Substitutions in a minibinder against an EVE domain-containing protein

Our target is an EVE domain-containing protein, with this sequence: MTAYWLVKSEPDAFSWDQQVAHGVEPWTGVRNHAAKRNLATMRVGDLAFFYHSNIGREIVGVVQVVREAYPDPTVEADELSRDGSNPWLCVDMRAVGKMPSPVTLAMIKAEPGLADLALVRQSRLSVSSVSPQHWAILCRMGGQMDGWKGAEG

The minibinder starts from this sequence: DIRRRFYEILRESREVLRRSREGRRIYRRMRRRVRRGRGSDRSLYWYLRELYNNFLDENYGDDDDN

In silico complex, binder last:
Amino acid sequence: MTAYWLVKSEPDAFSWDQQVAHGVEPWTGVRNHAAKRNLATMRVGDLAFFYHSNIGREIVGVVQVVREAYPDPTVEADELSRDGSNPWLCVDMRAVGKMPSPVTLAMIKAEPGLADLALVRQSRLSVSSVSPQHWAILCRMGGQMDGWKGAEG
Amino acid sequence: DIRRRFYEILRESREVLRRSREGRRIYRRMRRRVRRGRGSDRSLYWYLRELYNNFLDENYGDDDDN
């Protein structure tokens, strides 16, 4: 029933440490239609890897969806559709737990079981789905085998 | 700090975006948004990055720059 995701953030703009400090944070700024469709699919309770993109290039933690998709409040007037509607979405995420060991992009690319992972195949997609099989592999690589205790509450 | 990153992404993207009319239009939108200074610094930075990444996906396909 729980779906799994991966979300990208550049650590100089919004880091895992900032996510932890904020607790619950709106995941705003998505401006790609495939990523938007993924946000629209998310359900409360879904889990996502927090991936540090660009500079970090590693999975560092897990967040949980706590509010399903709603209009992104950071959209400005020049981004509206011709009919004046807001075409972009955000969800709210809360920090669940840190990966015991970060899972680097290099480790991911070296793992044959992850060759079809969207992080590898769609290198610029900022919100991607993760199969249960890929999720389990990534958690094992990061040293987390016993589920995510923070997600229960 | 995050404002320096705005100008870094503009500089990074300029050479690629200037190559086409679509790219030049996108670059002008990015510059205009930076000049207006509205919204949070994080949301502005993410907007710039996503706009450039969308252009790259539409025109260049995947690379190793995950």

Every structure and every change in binding described here is a computed prediction, with nothing measured.

When introduced into the starting binder, I2W is predicted to impair binding severely. Binder I2, in the first helix, rests against target A13, and with tryptophan there the binder can no longer be placed reliably. Perhaps a spot that suits isoleucine has too little room for a double ring. The starting design remains the template, meaning the best design so far, on which each variant is built.

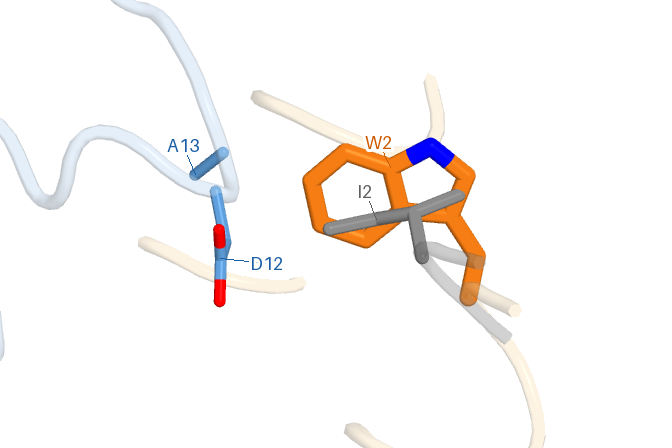
I2W near target D12 and A13, with the old side chain in gray, the new one in orange and target residues in blue. In every panel, a dashed line is a polar contact in that particular model; only those that persist from model to model count as bonds in the text.

If D41P is engineered into the template, the target is expected to find it an essentially unchanged partner. Neither residue holds a lasting contact from this position, early in the third helix. Nearby, binder S43 gains a hydrogen bond to target T28 while binder W46 leaves target S126. We keep the template.

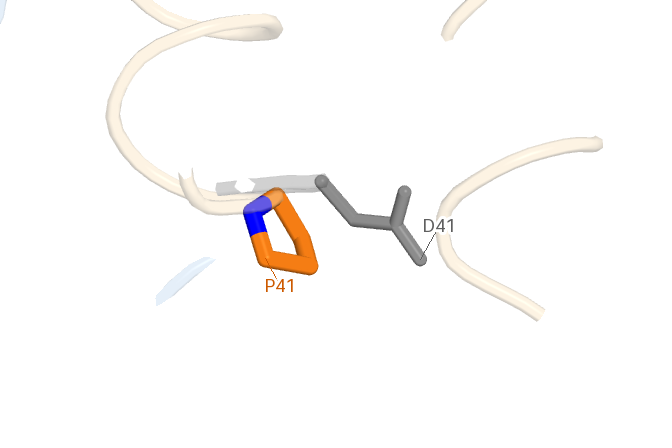
D41P, with no target residue near enough to be drawn.

We try D64M, and predicted binding drops. D64, in the binder's acidic tail, only grazes target K109, yet methionine leaves the bound arrangement uncertain. So faint a contact explains little, though the negative charge may help near this basic part of the target. D64 stays.

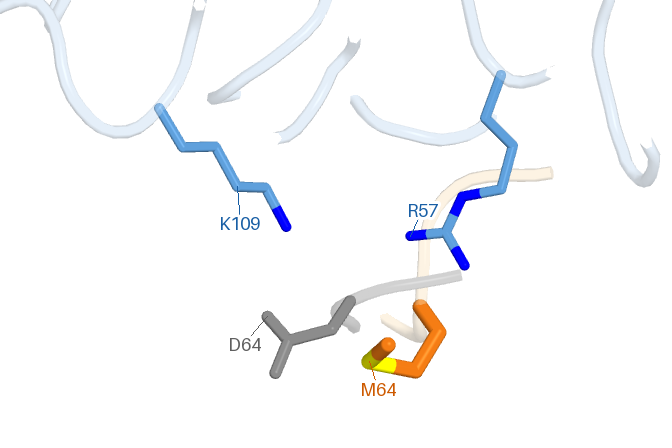
D64M with target R57 and K109.

In the D65S variant, modelled binding is enhanced. In the tail, binder D65 forms a salt bridge with target R57, whereas serine merely brushes target R57, S123 and R124. However, the backbone of binder D64 now hydrogen-bonds to R57, and binder R42 gains a hydrogen bond to the backbone of target P26. The benefit may come from this resettling more than from the serine's own contacts. This variant becomes the template.

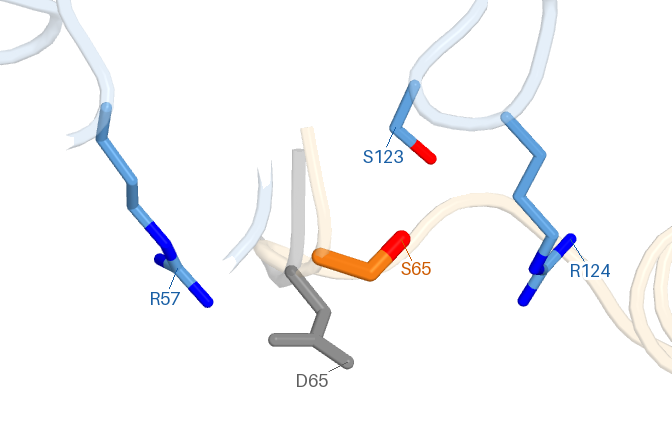
D65S with target R57, S123 and R124.

The binder is next modified through E50D, and its computed affinity falls. In the third helix, either acid lies against target R31 and hydrogen-bonds to its backbone. The differences are elsewhere: binder N54 loses its packing with target N32, and binder N66 its hydrogen bond to target K109, while binder W46 meets target W27 and binder D64 pairs with K109. The shorter side chain may shift the fit unfavorably in this particular template, and we retain E50.

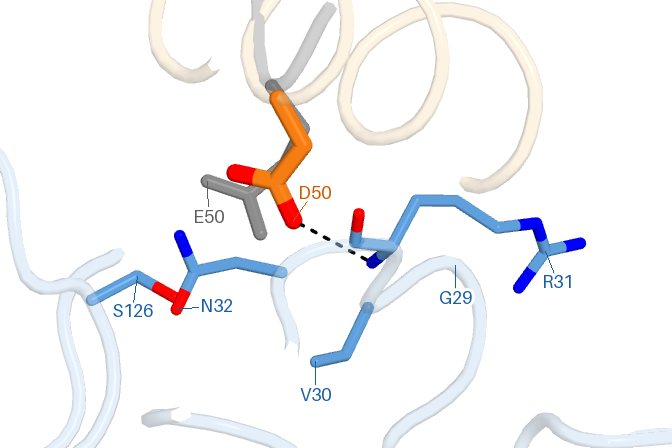
E50D with target G29, V30, R31, N32 and S126.

For the D57A variant, the predicted verdict is strongly detrimental. Binder D57, late in the third helix, lies against target R124 and forms a salt bridge with it. Alanine has neither the charge nor the reach for that, and no dependable complex emerges. The ion pair looks like an anchor, and it stays in the template.

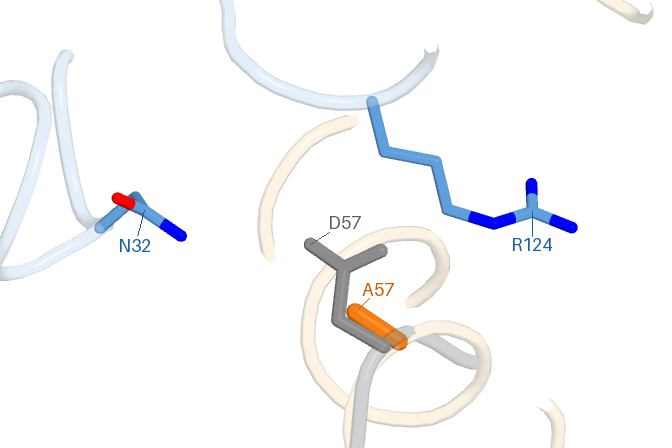
D57A with target N32 and R124.

When introduced into the template, G61D has little predicted effect on binding. This tail position hydrogen-bonds to target R124 through its backbone, which aspartate can do just as well. Around it, contacts are traded: binder D62 settles against target Q122 and S123, while binder D64 loses its backbone bond to target R57. The substitution is not carried forward.

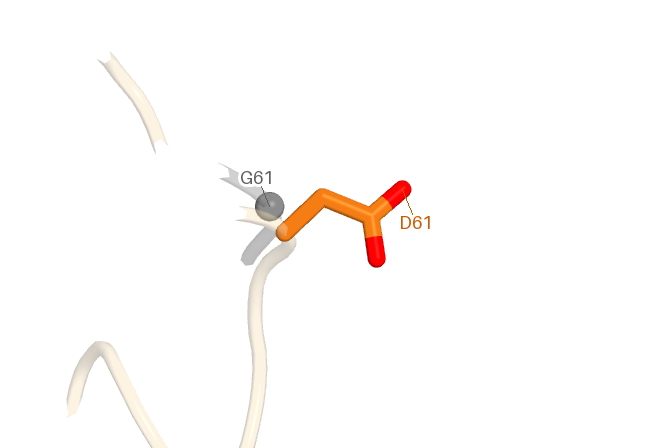
A close view of G61D, with no target residue in drawing range.

If R42F is engineered into the binder, the target is expected to find it a far looser partner. From the third helix, binder R42 leans on target A13, F14 and E25, forms a salt bridge with E25, and hydrogen-bonds to target T28 and the backbone of P26. Phenylalanine offers bulk without any of that polar chemistry, which probably explains why the variant finds no convincing placement. We keep the arginine.

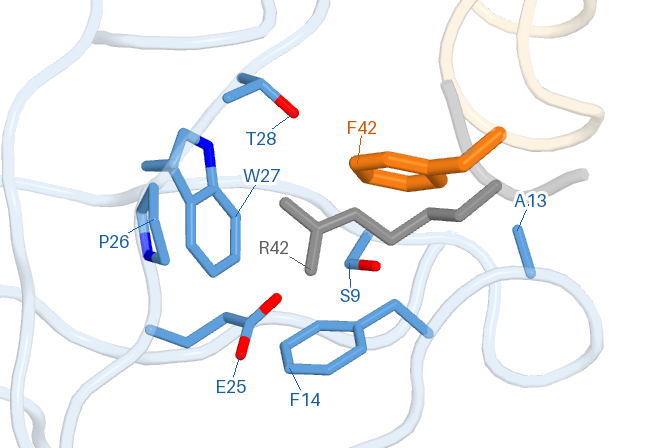
R42F with target residues including A13, F14, E25, P26 and T28.

We try R42V at the same position, and predicted binding drops steeply. Short, nonpolar valine cannot replace the bonds to target E25, P26 and T28, and again the complex is uncertain. With both a large and a small hydrophobic residue faring badly, we can infer that this site favors arginine's combination of reach, charge and hydrogen bonding. The template stands.

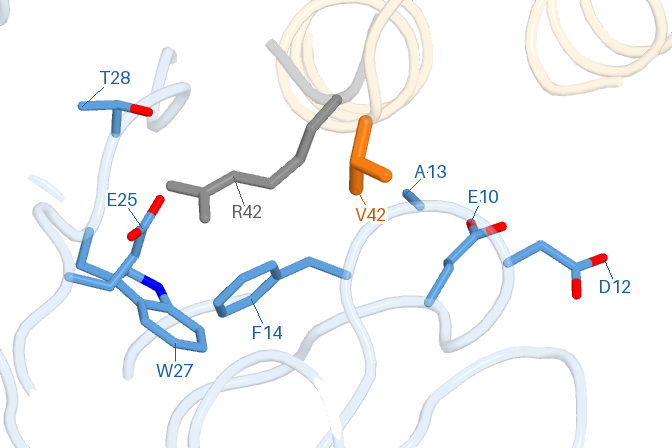
R42V laid onto the template's pose, with target residues including A13, F14, E25 and T28.

In the W46Q variant, modelled binding is greatly enhanced. In the template, this third-helix tryptophan rests on target K8 and S9. Glutamine instead lies against target G29 and V30 and hydrogen-bonds to target S126. A turn away, binder R42 adds packing with target W27 and a bond to the backbone of T28, although binder S43 and Y47 lose touch with target T74 and E79, respectively. A slimmer, polar side chain plausibly lets the helix seat better while satisfying a target hydroxyl. The template now carries W46Q+D65S.

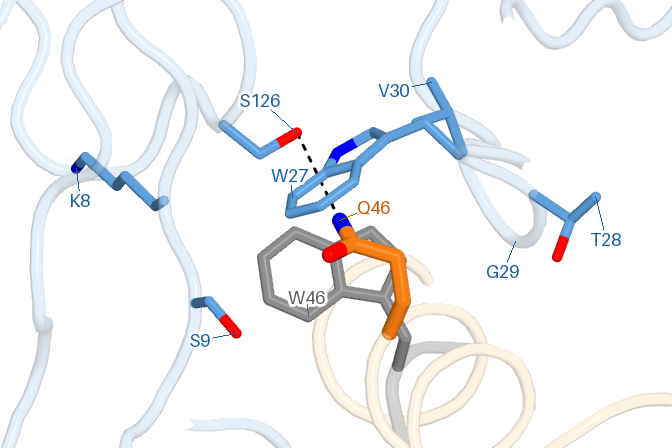
W46Q with target residues including K8, S9, G29, V30 and S126.

The binder is next modified through D62E, and its computed affinity holds steady. Either acid at this tail position hydrogen-bonds to the side chain and backbone of target S123. The longer glutamate also reaches target Q122, but binder N66 loses backbone hydrogen bonds to target Y51 and S123. Gain and loss may cancel, and we stay with D62.

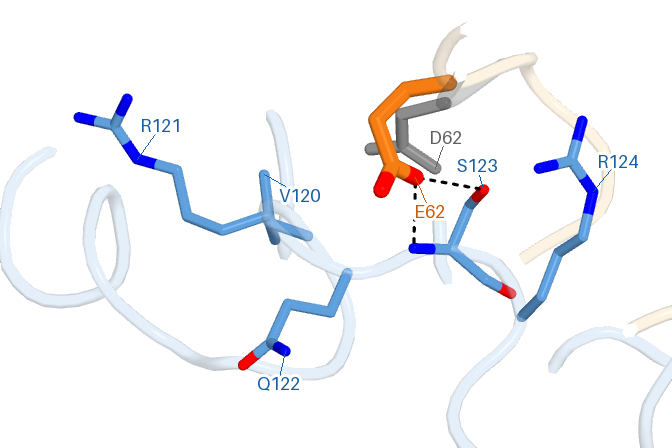
D62E with target V120, R121, Q122, S123 and R124.

For D41P, now made in the template containing Q46, the predicted verdict is inconsequential. Position 41 again has no stable partner on the target, though binder Q46 slips off target V30. Proline is often tolerated at the beginning of a helix, which may be why it is neutral in both backgrounds. We do not adopt it.

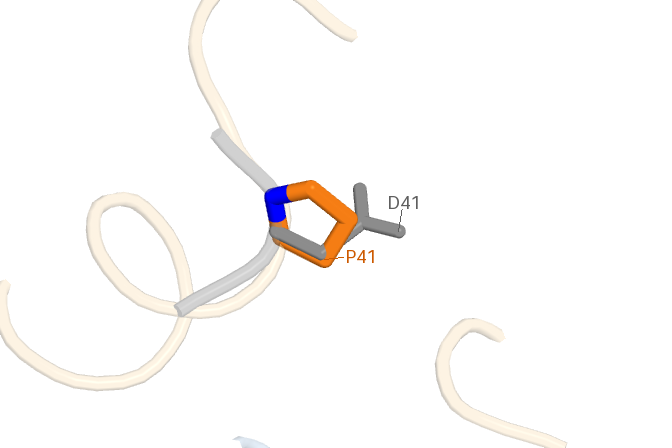
D41P in close view, with no target residue close enough to appear.

When introduced into the binder, Y27L leaves predicted binding about where it was. This position is in the second helix, and neither tyrosine nor leucine engages the target consistently. The aromatic ring and its hydroxyl seem dispensable for the interface. The template is unchanged.

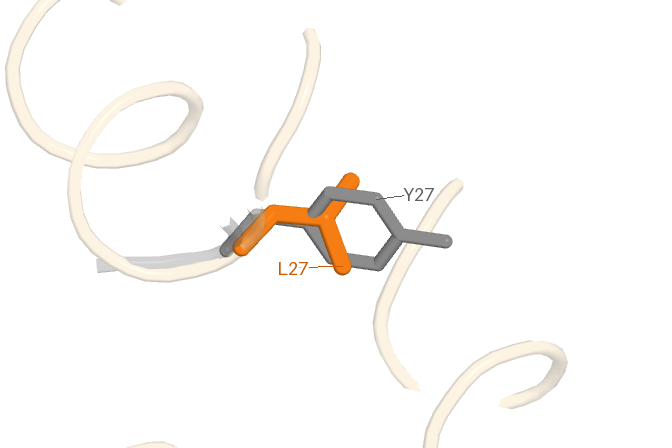
Y27L, with no target residue near enough to be shown.

If D64E is engineered into the tail, the target is expected to find much the same partner. The backbone hydrogen bond to target R57 gives way to glancing contacts with R57, K109 and S123. Set beside the loss with methionine, this suggests that charge matters more here than a specific bond, although the templates differ. We keep D64.

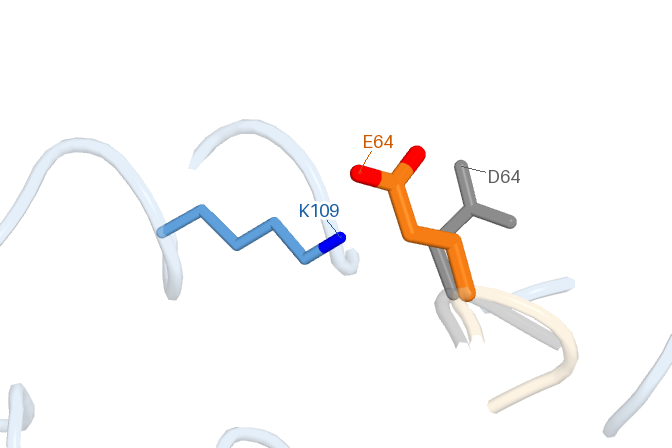
D64E with target K109.

We try S65D, restoring the original residue, and predicted binding holds steady. Binder S65 only skims target S123 and R124, while aspartate recovers the salt bridge to target R57. Meanwhile, binder D62 and N66 give up some hydrogen bonding to S123. Serine's earlier advantage does not show here, so it may depend on the rest of the interface. With no gain from reverting, S65 stays.

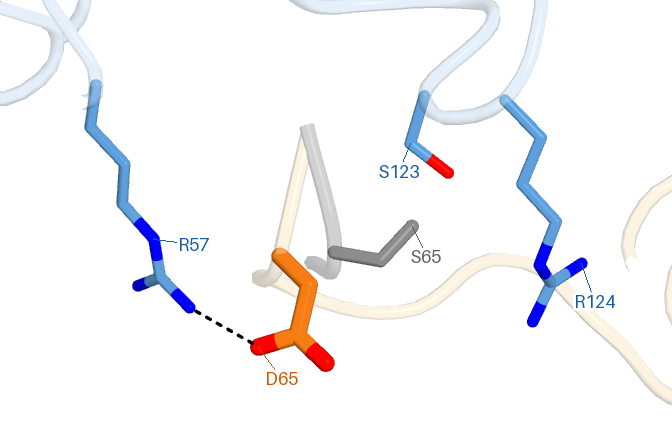
S65D with target R57, S123 and R124.

In the N54L variant, modelled binding is sharply diminished. Binder N54, in the third helix, sits against target N32 and hydrogen-bonds both to it and to the backbone of target R31. Leucine is roughly similar in shape but lacks the amide, and it yields no trustworthy complex. It probably leaves those polar target groups without partners, and we retain the asparagine.

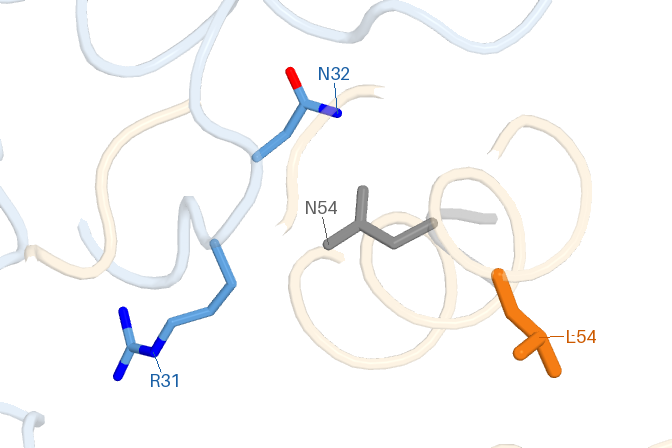
N54L laid onto the template's pose, with target R31 and N32.

The binder is next modified through E50Q, and its computed affinity falls a long way. In this template, binder E50 nestles against target V30 and R31 and hydrogen-bonds to target S126 and the backbone of R31 and N32. Glutamine keeps only the packing with R31, and salt bridges elsewhere rearrange. A carboxylate accepts hydrogen bonds at both oxygens, so exchanging one for a donor likely spoils the match to the target's backbone NH groups. E50 remains.

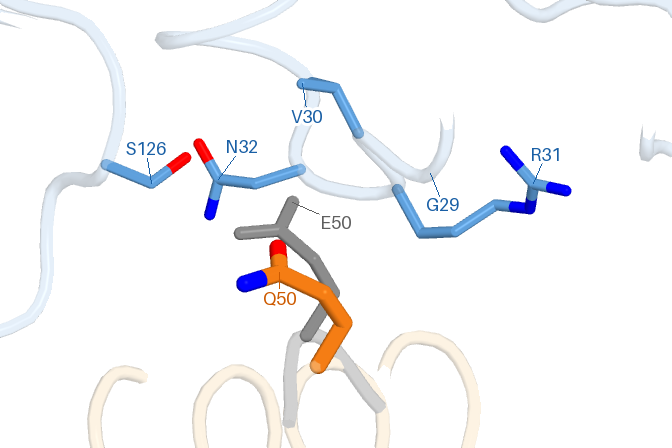
E50Q with target G29, V30, R31, N32 and S126.

For the G37K variant, the predicted verdict is neutral. Binder G37, in the loop between the second and third helices, makes only fleeting contact with target E76. You might expect lysine to pair with that acid, but it forms no lasting contact at all. We leave the template alone.

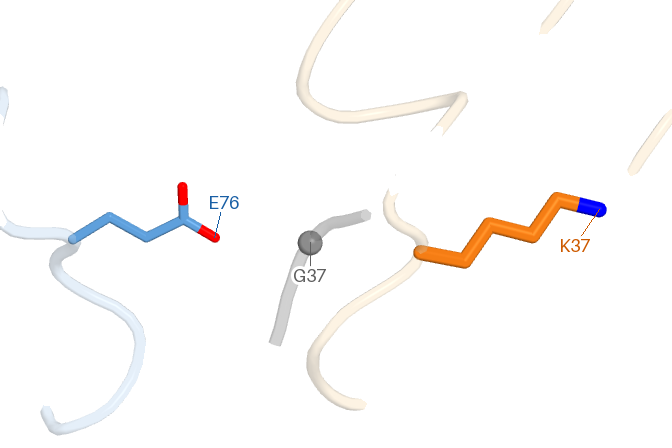
G37K with target E76.

When introduced into the present template, E50D has no appreciable effect on predicted binding. Aspartate keeps the packing with target R31 and the bonds to the backbone of R31 and N32, but misses target V30 and S126. Binder N54 loses packing with N32, while binder S43 and Y47 gain hydrogen bonds to the backbone of target G29. The same substitution is harmful alongside W46, so perhaps Q46 lets the helix adjust to a shorter acid. In this background, charge appears to count for more than length. We keep glutamate.

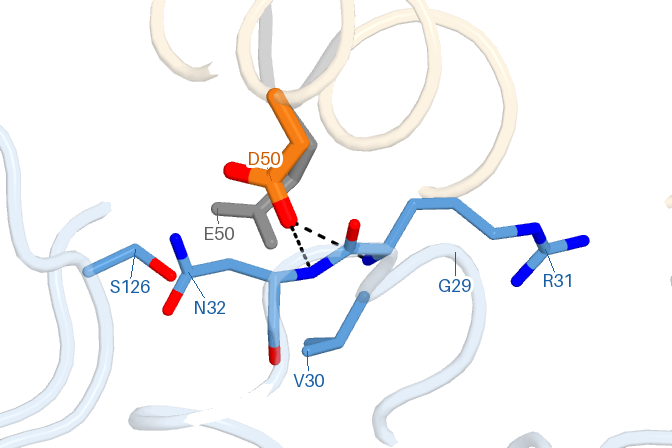
E50D among target G29, V30, R31, N32 and S126.

The best design overall is W46Q+D65S, which has a confidently modelled interface and is predicted to bind far better than the start. Here is its sequence: DIRRRFYEILRESREVLRRSREGRRIYRRMRRRVRRGRGSDRSLYQYLRELYNNFLDENYGDDDSN

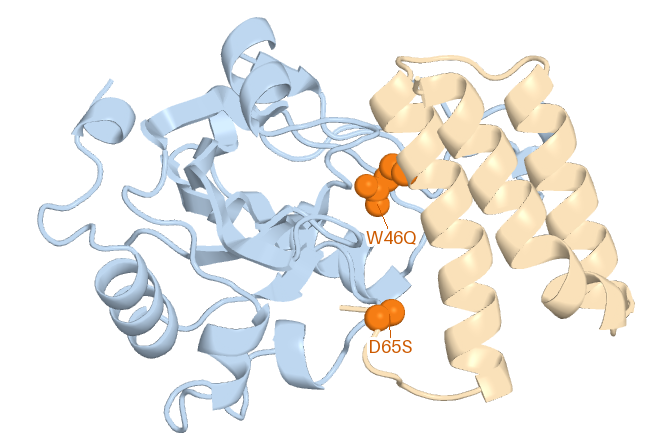
The whole final complex, with the target in pale blue, the binder in pale orange and the side chains that differ from the start as orange spheres.

So what does this target want from a binder? The predictions favor a third helix with a polar, well-matched face. They favor arginine at binder position 42 for target E25 through T28, and glutamine over tryptophan at 46 for target G29, V30 and S126. Further along, they favor an acid at 50, most dependably glutamate, and asparagine at 54, both for target R31 and N32, then aspartate at 57 for target R124.

An acidic tail appears to suit the region around target R57, K109 and R124, with latitude in the details, and serine at binder position 65 helps in one background while matching aspartate in another. Binder positions 27, 37 and 41 tolerate the substitutions tried but gain nothing. What the predictions advise against is tryptophan at 2, removing the charge at 50, 57 or 64, and putting hydrophobic side chains at 42 or 54, where the target offers hydrogen bonds.